Student: The target is liver fatty acid-binding protein: MAFSGKYELVSQENFESFMKAIGLPDELVQKGKDAKSVTEYVQDGNHFVVTSTTGAKVLRNEYTVGEEAEIETLSGEKVKTVVHLDGNKLTVNLKAVVSVTELDGDTLTNTFTLNDIVFKRVLKRV

The starting nanobody is: QVQLVESGGGLVQAGGSLRLSCAASGRTASISNMGWYRQAPGKQRELVAAILGEGSTFYGDFVKGRFTISRGNAKNTVYLQMNSLSVEDTAVYYCAAWRSRFLADDDYDRDDYYYWGQGTQVTVSS

A model of the two together, with the target as the first chain:
């Protein structure tokens, strides 16, 4: 489906500010800022399995658009929420964080907004 | 508004073991990640171990499997089991806690990410 594939992180903005704000120790933030990150989407209709691997950490989420799901956040908290899809844009509220994922051709953009911190990740299909 | 109290330090012979304890009190609702640092005279403070709210653990490279961080039943208590101690482990050990703005509605200063204990001395004799 449109999102399906593997995407490799090519750039990011405000990683350190965001990770500190969600409570990661500085040493882990420093190790993570240059870490290789790969995200795999498996989309079947409105059903998504999304697996992100950053260094040794693996984050896997499974959801159906429009239905309540339990989403594990970057800080490790599990949140019951609803993922919305509009065109090629996925939007989800994770308590204080708003996550927006947009696909444009082979470019996937993740944006996480926490108050005045806008953490942006740009990934390319590989 | 978060107080960390360490205990369990002392003098031990090389090859011996110690168990450090840390209890957090006060405004602990936004504290989910805790850990231990150490500082030897004339050296920089370095991360010994961290335990995240979801249970993931991380260790400094020098630990090499000798130390184990764990969380108490009350979640605001962490322990550091230190085995196979050597004279190079002699240091002041500090409990640390990291605040997550994701978990809290309060306005936070961005510099308010860390809390430290007073430290507990560990001395390893040959």

All structures and binding outcomes here are predicted by computer rather than measured.

Numbering sequentially along each chain, what does S32Y+F58Y do to the binder?

Tutor: Ser32 in CDR1 has no steady partner, while Phe58 in CDR2 rests against the target's Leu28. The pair is predicted to be very harmful. No reliable complex emerges, so there are no new contacts to show which replacement is responsible. The starting design remains the current lead.

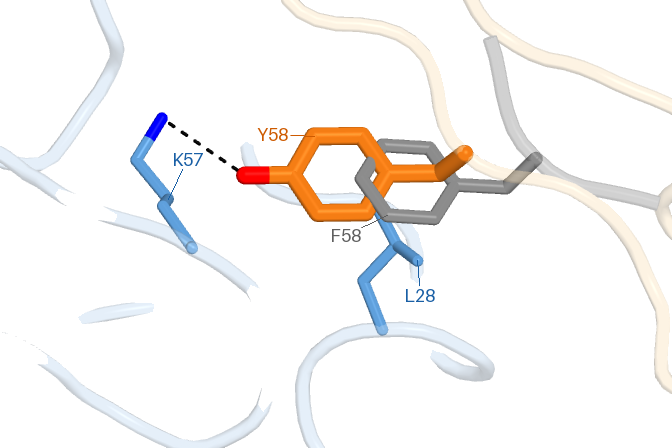
F58Y beside target Leu28 and Lys57, with the old side chain gray, the new one orange and target residues blue. Throughout, dashed lines are the polar contacts of just the one model drawn; only those that persist from model to model count as bonds in the text.

Student: What about W98M+R99S in CDR3?

Tutor: Trp98 lies against the target's Gly23 and Pro25, and Arg99 only grazes target residues 20 to 23. By the model, this variant is far less likely to bind, and its placement is uncertain. Methionine may be a poor substitute for a broad ring on that loop, though losing arginine could also matter.

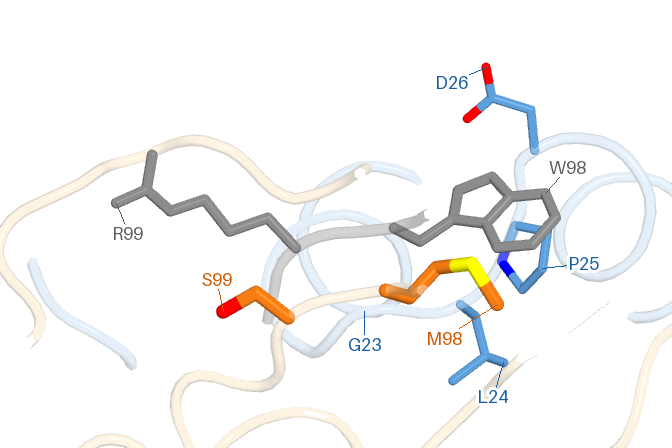
W98M+R99S near target Gly23, Leu24, Pro25 and Asp26.

Student: And S100A on its own?

Tutor: Ser100 in CDR3 nestles against the target's Ile22 and hydrogen-bonds to its backbone. Alanine is predicted to be harmful, leaving no dependable bound arrangement. It removes only the hydroxyl, which suggests that the hydrogen bond matters.

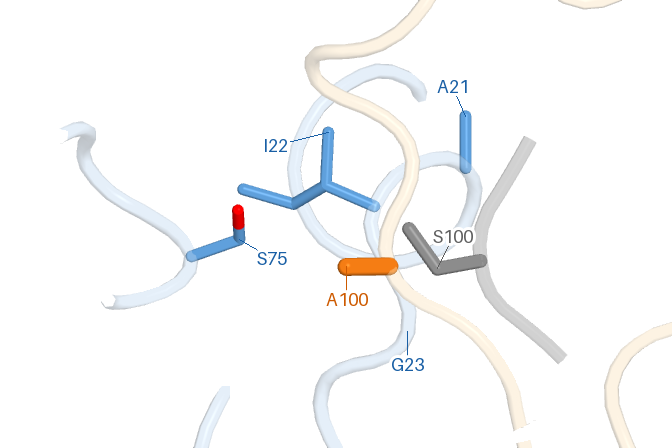
S100A overlaid on the earlier pose, near target Ile22, Gly23 and Ser75.

Student: How does F58W+R101A fare?

Tutor: Phe58 touches the target's Leu28, while Arg101 in CDR3 leans on target Ala21 and shares a backbone hydrogen bond with it. Together the replacements are predicted to be helpful, and this becomes the current lead.

Trp58 stays on Leu28. Ala101 keeps the backbone bond, adds another to target Ala96 and touches target Leu114, while binder Phe102 loses contact with target Lys95. A larger ring may cover the leucine better, and a small side chain may let CDR3 settle closer, but their contributions cannot be separated.

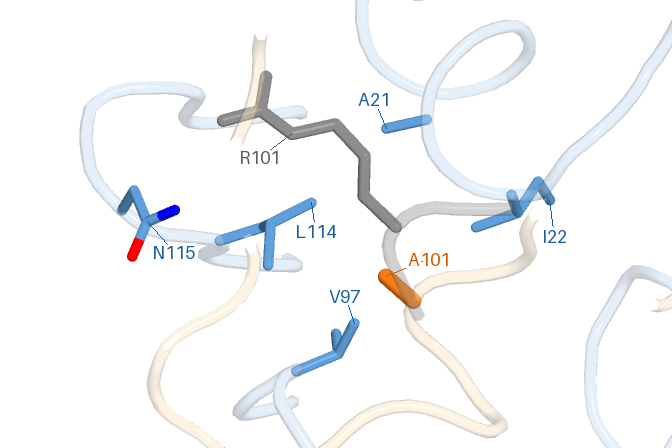
R101A among target Ala21, Ile22, Val97, Leu114 and Asn115.

Student: What happens with S32Y+D106E?

Tutor: In the current lead, Ser32 hydrogen-bonds to the target's Glu77, and Asp106 in CDR3 has no lasting contact. The model makes binding far less likely and finds no convincing complex. Tyrosine may be too bulky for the serine's place, although an effect of the glutamate cannot be excluded.

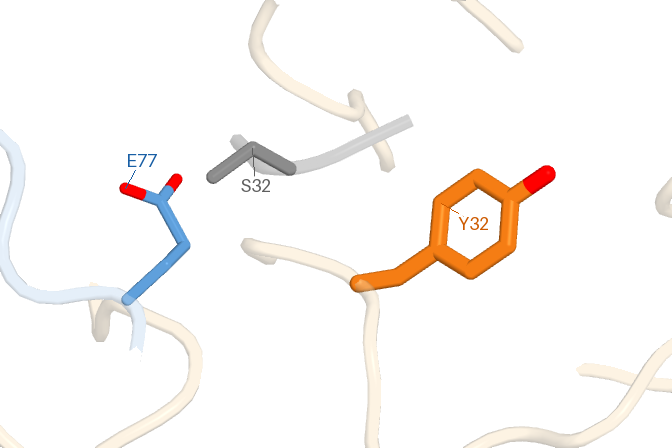
S32Y beside target Glu77.

Student: And W98Y+S100M?

Tutor: Trp98 covers the target's Gly23 and Pro25, while Ser100 bonds to target Ile22 and now Glu77 too. This round is predicted to be very harmful.

Tyr98 keeps both loop contacts, but Met100 loses the hydrogen bonds and merely brushes its surroundings. Elsewhere, binder Ser32 releases Glu77, and binder Phe102 leaves target Thr73 and Leu94. Contacts gained with target Ala21, Asp26 and Lys95 do not compensate. Methionine plausibly unsettles CDR3, though it is not tested alone.

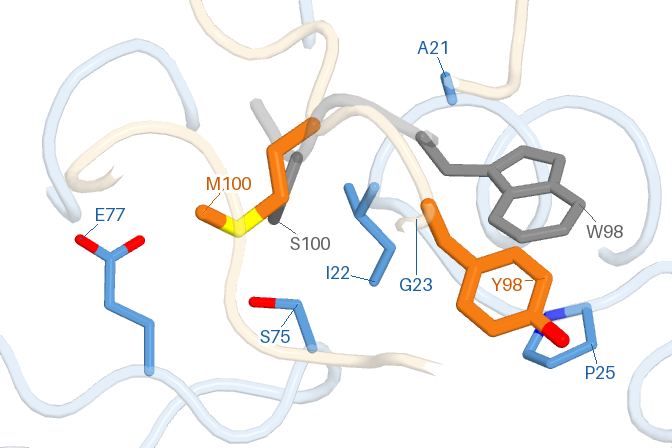
W98Y+S100M near target Ile22, Gly23, Pro25 and Glu77.

Student: What does N33S do?

Tutor: Asn33 in CDR1 hydrogen-bonds to the backbone of the target's Gly23. With serine, the design is more likely to bind, by the model, and becomes the current lead. Ser33 makes the same bond, so the contacts do not explain the gain. Perhaps a shorter side chain reaches that backbone with less strain.

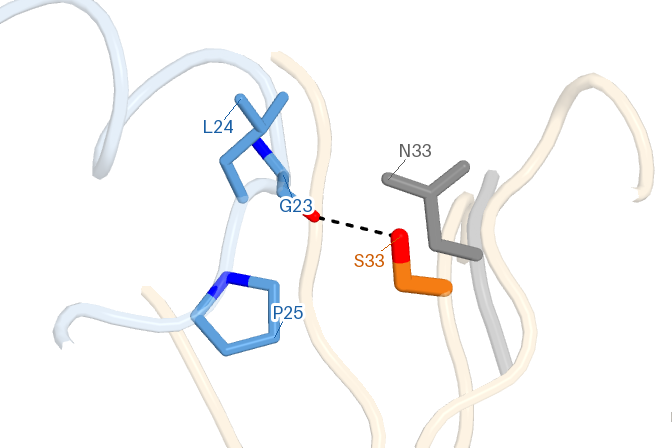
N33S beside target Gly23, Leu24 and Pro25.

Student: How about D105E?

Tutor: Asp105 in CDR3 forms a salt bridge with the target's Lys95. The replacement is predicted to be harmless but brings no clear benefit, so the current lead keeps aspartate. Glu105 preserves the bridge and also rests against the lysine, suggesting that either acid can reach this flexible partner.

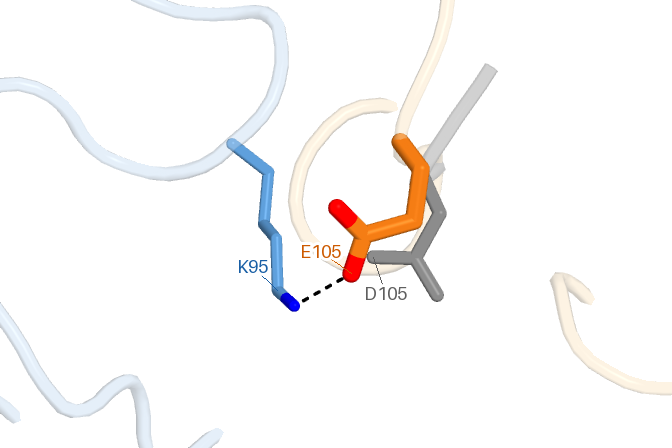
D105E beside target Lys95.

Student: What comes of S32Y+W58Y?

Tutor: Ser32 now only skims the target's Ile22 and Glu77, and Trp58 sits on target Leu28. Binding is far less likely, by the model, with no trustworthy structure to inspect. Every variant so far with binder Tyr32 fares badly, which hints at crowding, but each carries a second replacement.

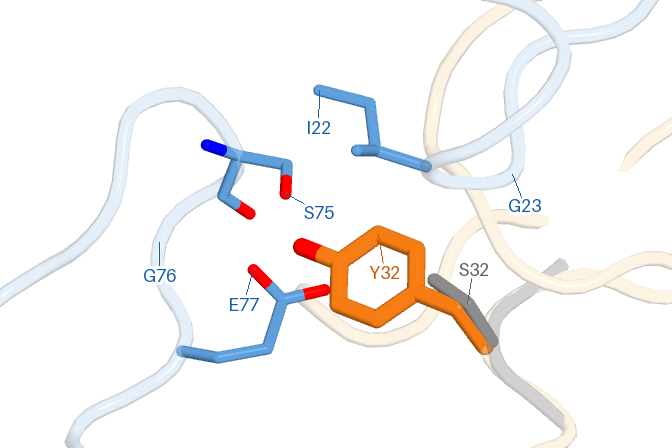
S32Y overlaid on the earlier pose, near target Ile22, Gly23, Ser75 and Glu77.

Student: And E54D+A104Y?

Tutor: In the current lead, Glu54 in CDR2 hardly reaches the target's Ser75, and Ala104 in CDR3 just brushes target Lys95 and Ala96. The combination is predicted to be helpful and is carried forward.

Asp54 forms a salt bridge with target Lys57 and a backbone hydrogen bond with Ser75. Tyr104 lies against Ala96, and their backbones bond, while binder Ser100 gives up its bond to target Glu77. The shorter acid may position its charge better, and the ring may steady CDR3. Either or both could account for the gain.

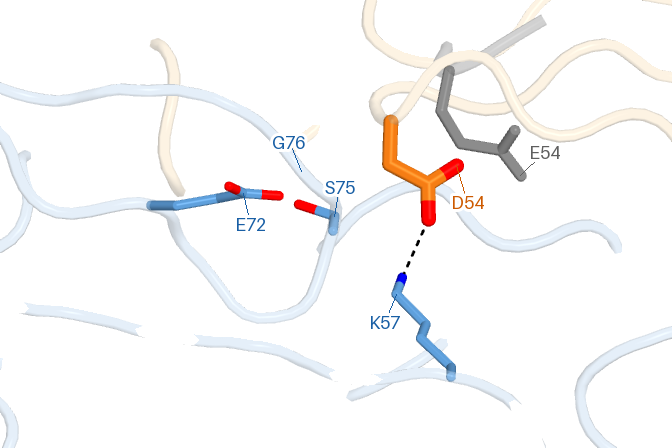
E54D near target Lys57, Glu72, Ser75 and Gly76.

Student: What is the effect of F102L?

Tutor: Phe102 in CDR3 sits in a largely hydrophobic cluster of the target's Phe18, Ile22, Thr73, Leu94 and Val97. Leucine here is predicted to be harmful. It keeps all those partners except Phe18, so it probably fills the space less completely. Binder Asp54 also loses its bond to target Ser75 and approaches the like charge of target Glu72, while binder Tyr113 slips off target Lys20.

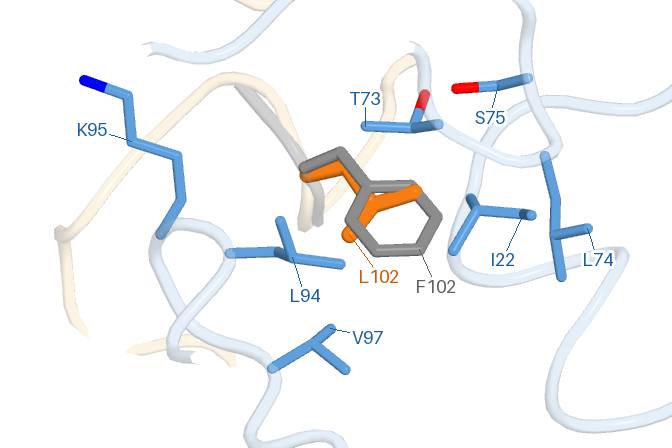
F102L among target Ile22, Thr73, Leu94 and Val97.

Student: How does S100L compare with the current lead?

Tutor: Ser100 touches the target's Ile22, bonding to its backbone and now to target Ser75. The leucine variant is much less likely to bind, by the model, and cannot be placed reliably. Its side chain makes no hydrogen bonds and probably crowds the site as well.

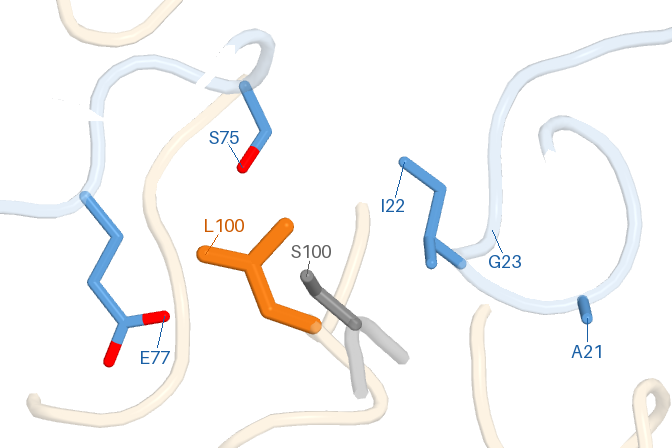
S100L near target Ile22, Gly23, Ser75 and Glu77.

Student: What about D54Q+Y113S?

Tutor: Asp54 engages the target's Lys57 and Ser75, while Tyr113 in CDR3 lies along target Lys20 and Ala21 on a helix. The prediction is that this pair is harmful. Gln54 touches target Gly76 but makes neither of the aspartate's bonds, and Ser113 has no steady partner. Losing the charge, the aromatic surface or both could explain it.

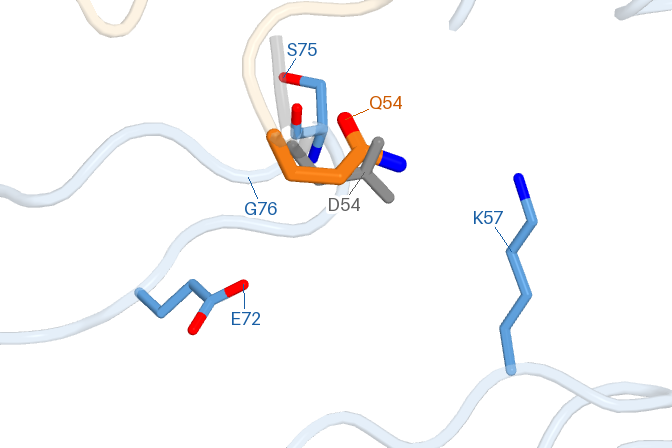
D54Q near target Lys57, Glu72, Ser75 and Gly76.

Student: And D54E+D105E?

Tutor: Asp54 holds the target's Lys57 and Ser75, whereas Asp105 now only grazes target Lys95 and Ala96. By the model, lengthening both acids makes binding less likely.

Glu54 trades both bonds for contact with target Gly76, and Glu105 rests on Lys95. Binder Ser100 and Phe102 gain contacts with target Glu77. Since D105E alone is predicted to be harmless in an earlier lead, position 54 is the likelier cause, implying that length matters there even when charge is kept.

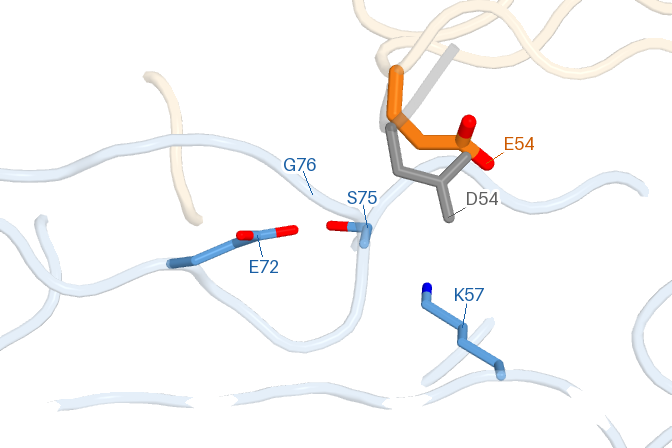
D54E near target Lys57, Glu72, Ser75 and Gly76.

Student: What does S100W give?

Tutor: Ser100 bonds to the target's Ile22 backbone and Ser75. Tryptophan is predicted to be very harmful, with no credible complex. Like alanine, methionine and leucine, it lacks the hydroxyl, and the bulky replacements fare worse than alanine. That pattern suggests a tight space needing a small hydrogen-bonding group.

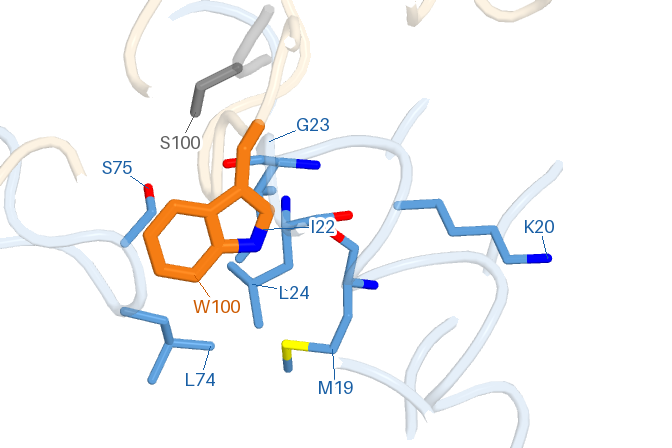
S100W overlaid on the earlier pose, near target Ile22, Gly23, Leu74 and Ser75.

Student: And W58R?

Tutor: Trp58 rests against Leu28 on a target helix. Arginine leaves the design far less likely to bind, by the model, and no settled arrangement appears. A flexible, charged side chain probably covers leucine poorly, and the target's nearby Lys31 might repel it.

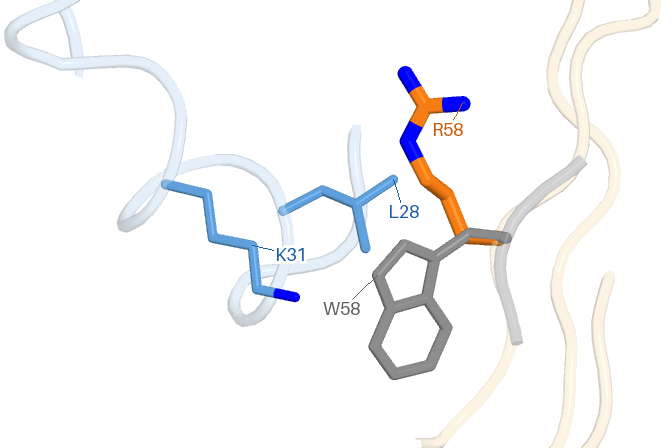
W58R overlaid on the earlier pose, beside target Leu28 and Lys31.

Student: Which design ranks best overall?

Tutor: The one carrying N33S+E54D+F58W+R101A+A104Y. By the model, it is far more likely to bind than the start, and its interface is predicted with confidence. Its sequence is: QVQLVESGGGLVQAGGSLRLSCAASGRTASISSMGWYRQAPGKQRELVAAILGDGSTWYGDFVKGRFTISRGNAKNTVYLQMNSLSVEDTAVYYCAAWRSAFLYDDDYDRDDYYYWGQGTQVTVSS

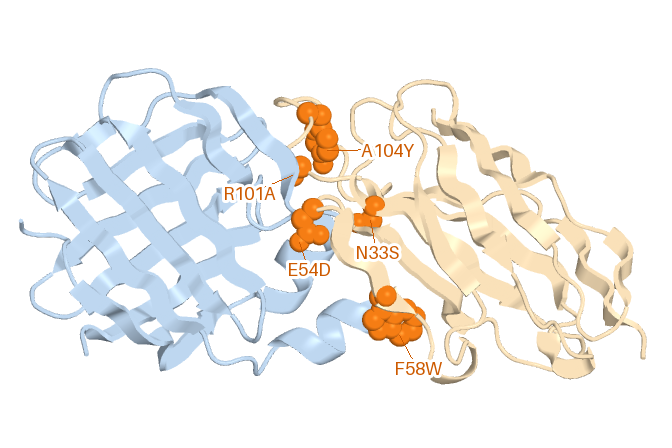
The whole final complex, with the target pale blue, the binder pale orange and side chains that differ from the start as orange spheres.

Student: So what does this target want from a binder?

Tutor: The predictions favor a closely fitted CDR3. Small, polar Ser100 bonds to the target's Ile22 backbone, and aromatic Phe102 fills the hydrophobic cluster as far as target Phe18. These two preferences rest on single replacements. With less direct support, the favored CDR3 has small Ala101 near target Leu114 and rings at 98, 104 and 113, lying on target Pro25, Ala96 and Ala21 respectively.

Outside CDR3, they favor serine at 33 for the target's Gly23 backbone, a short acid at 54 for target Lys57, and a large hydrophobic ring at 58 over target Leu28. Framework Tyr37 and Leu47 meet target Glu27, and binder Arg110 pairs with target Asp116, though no round varies them.

The predictions argue against removing the hydroxyl or adding bulk at binder position 100, shrinking 102 to leucine, and placing arginine at 58. From paired replacements, they also caution against tyrosine at 32, a longer or neutral side chain at 54, and giving up Trp98 and Arg99 together.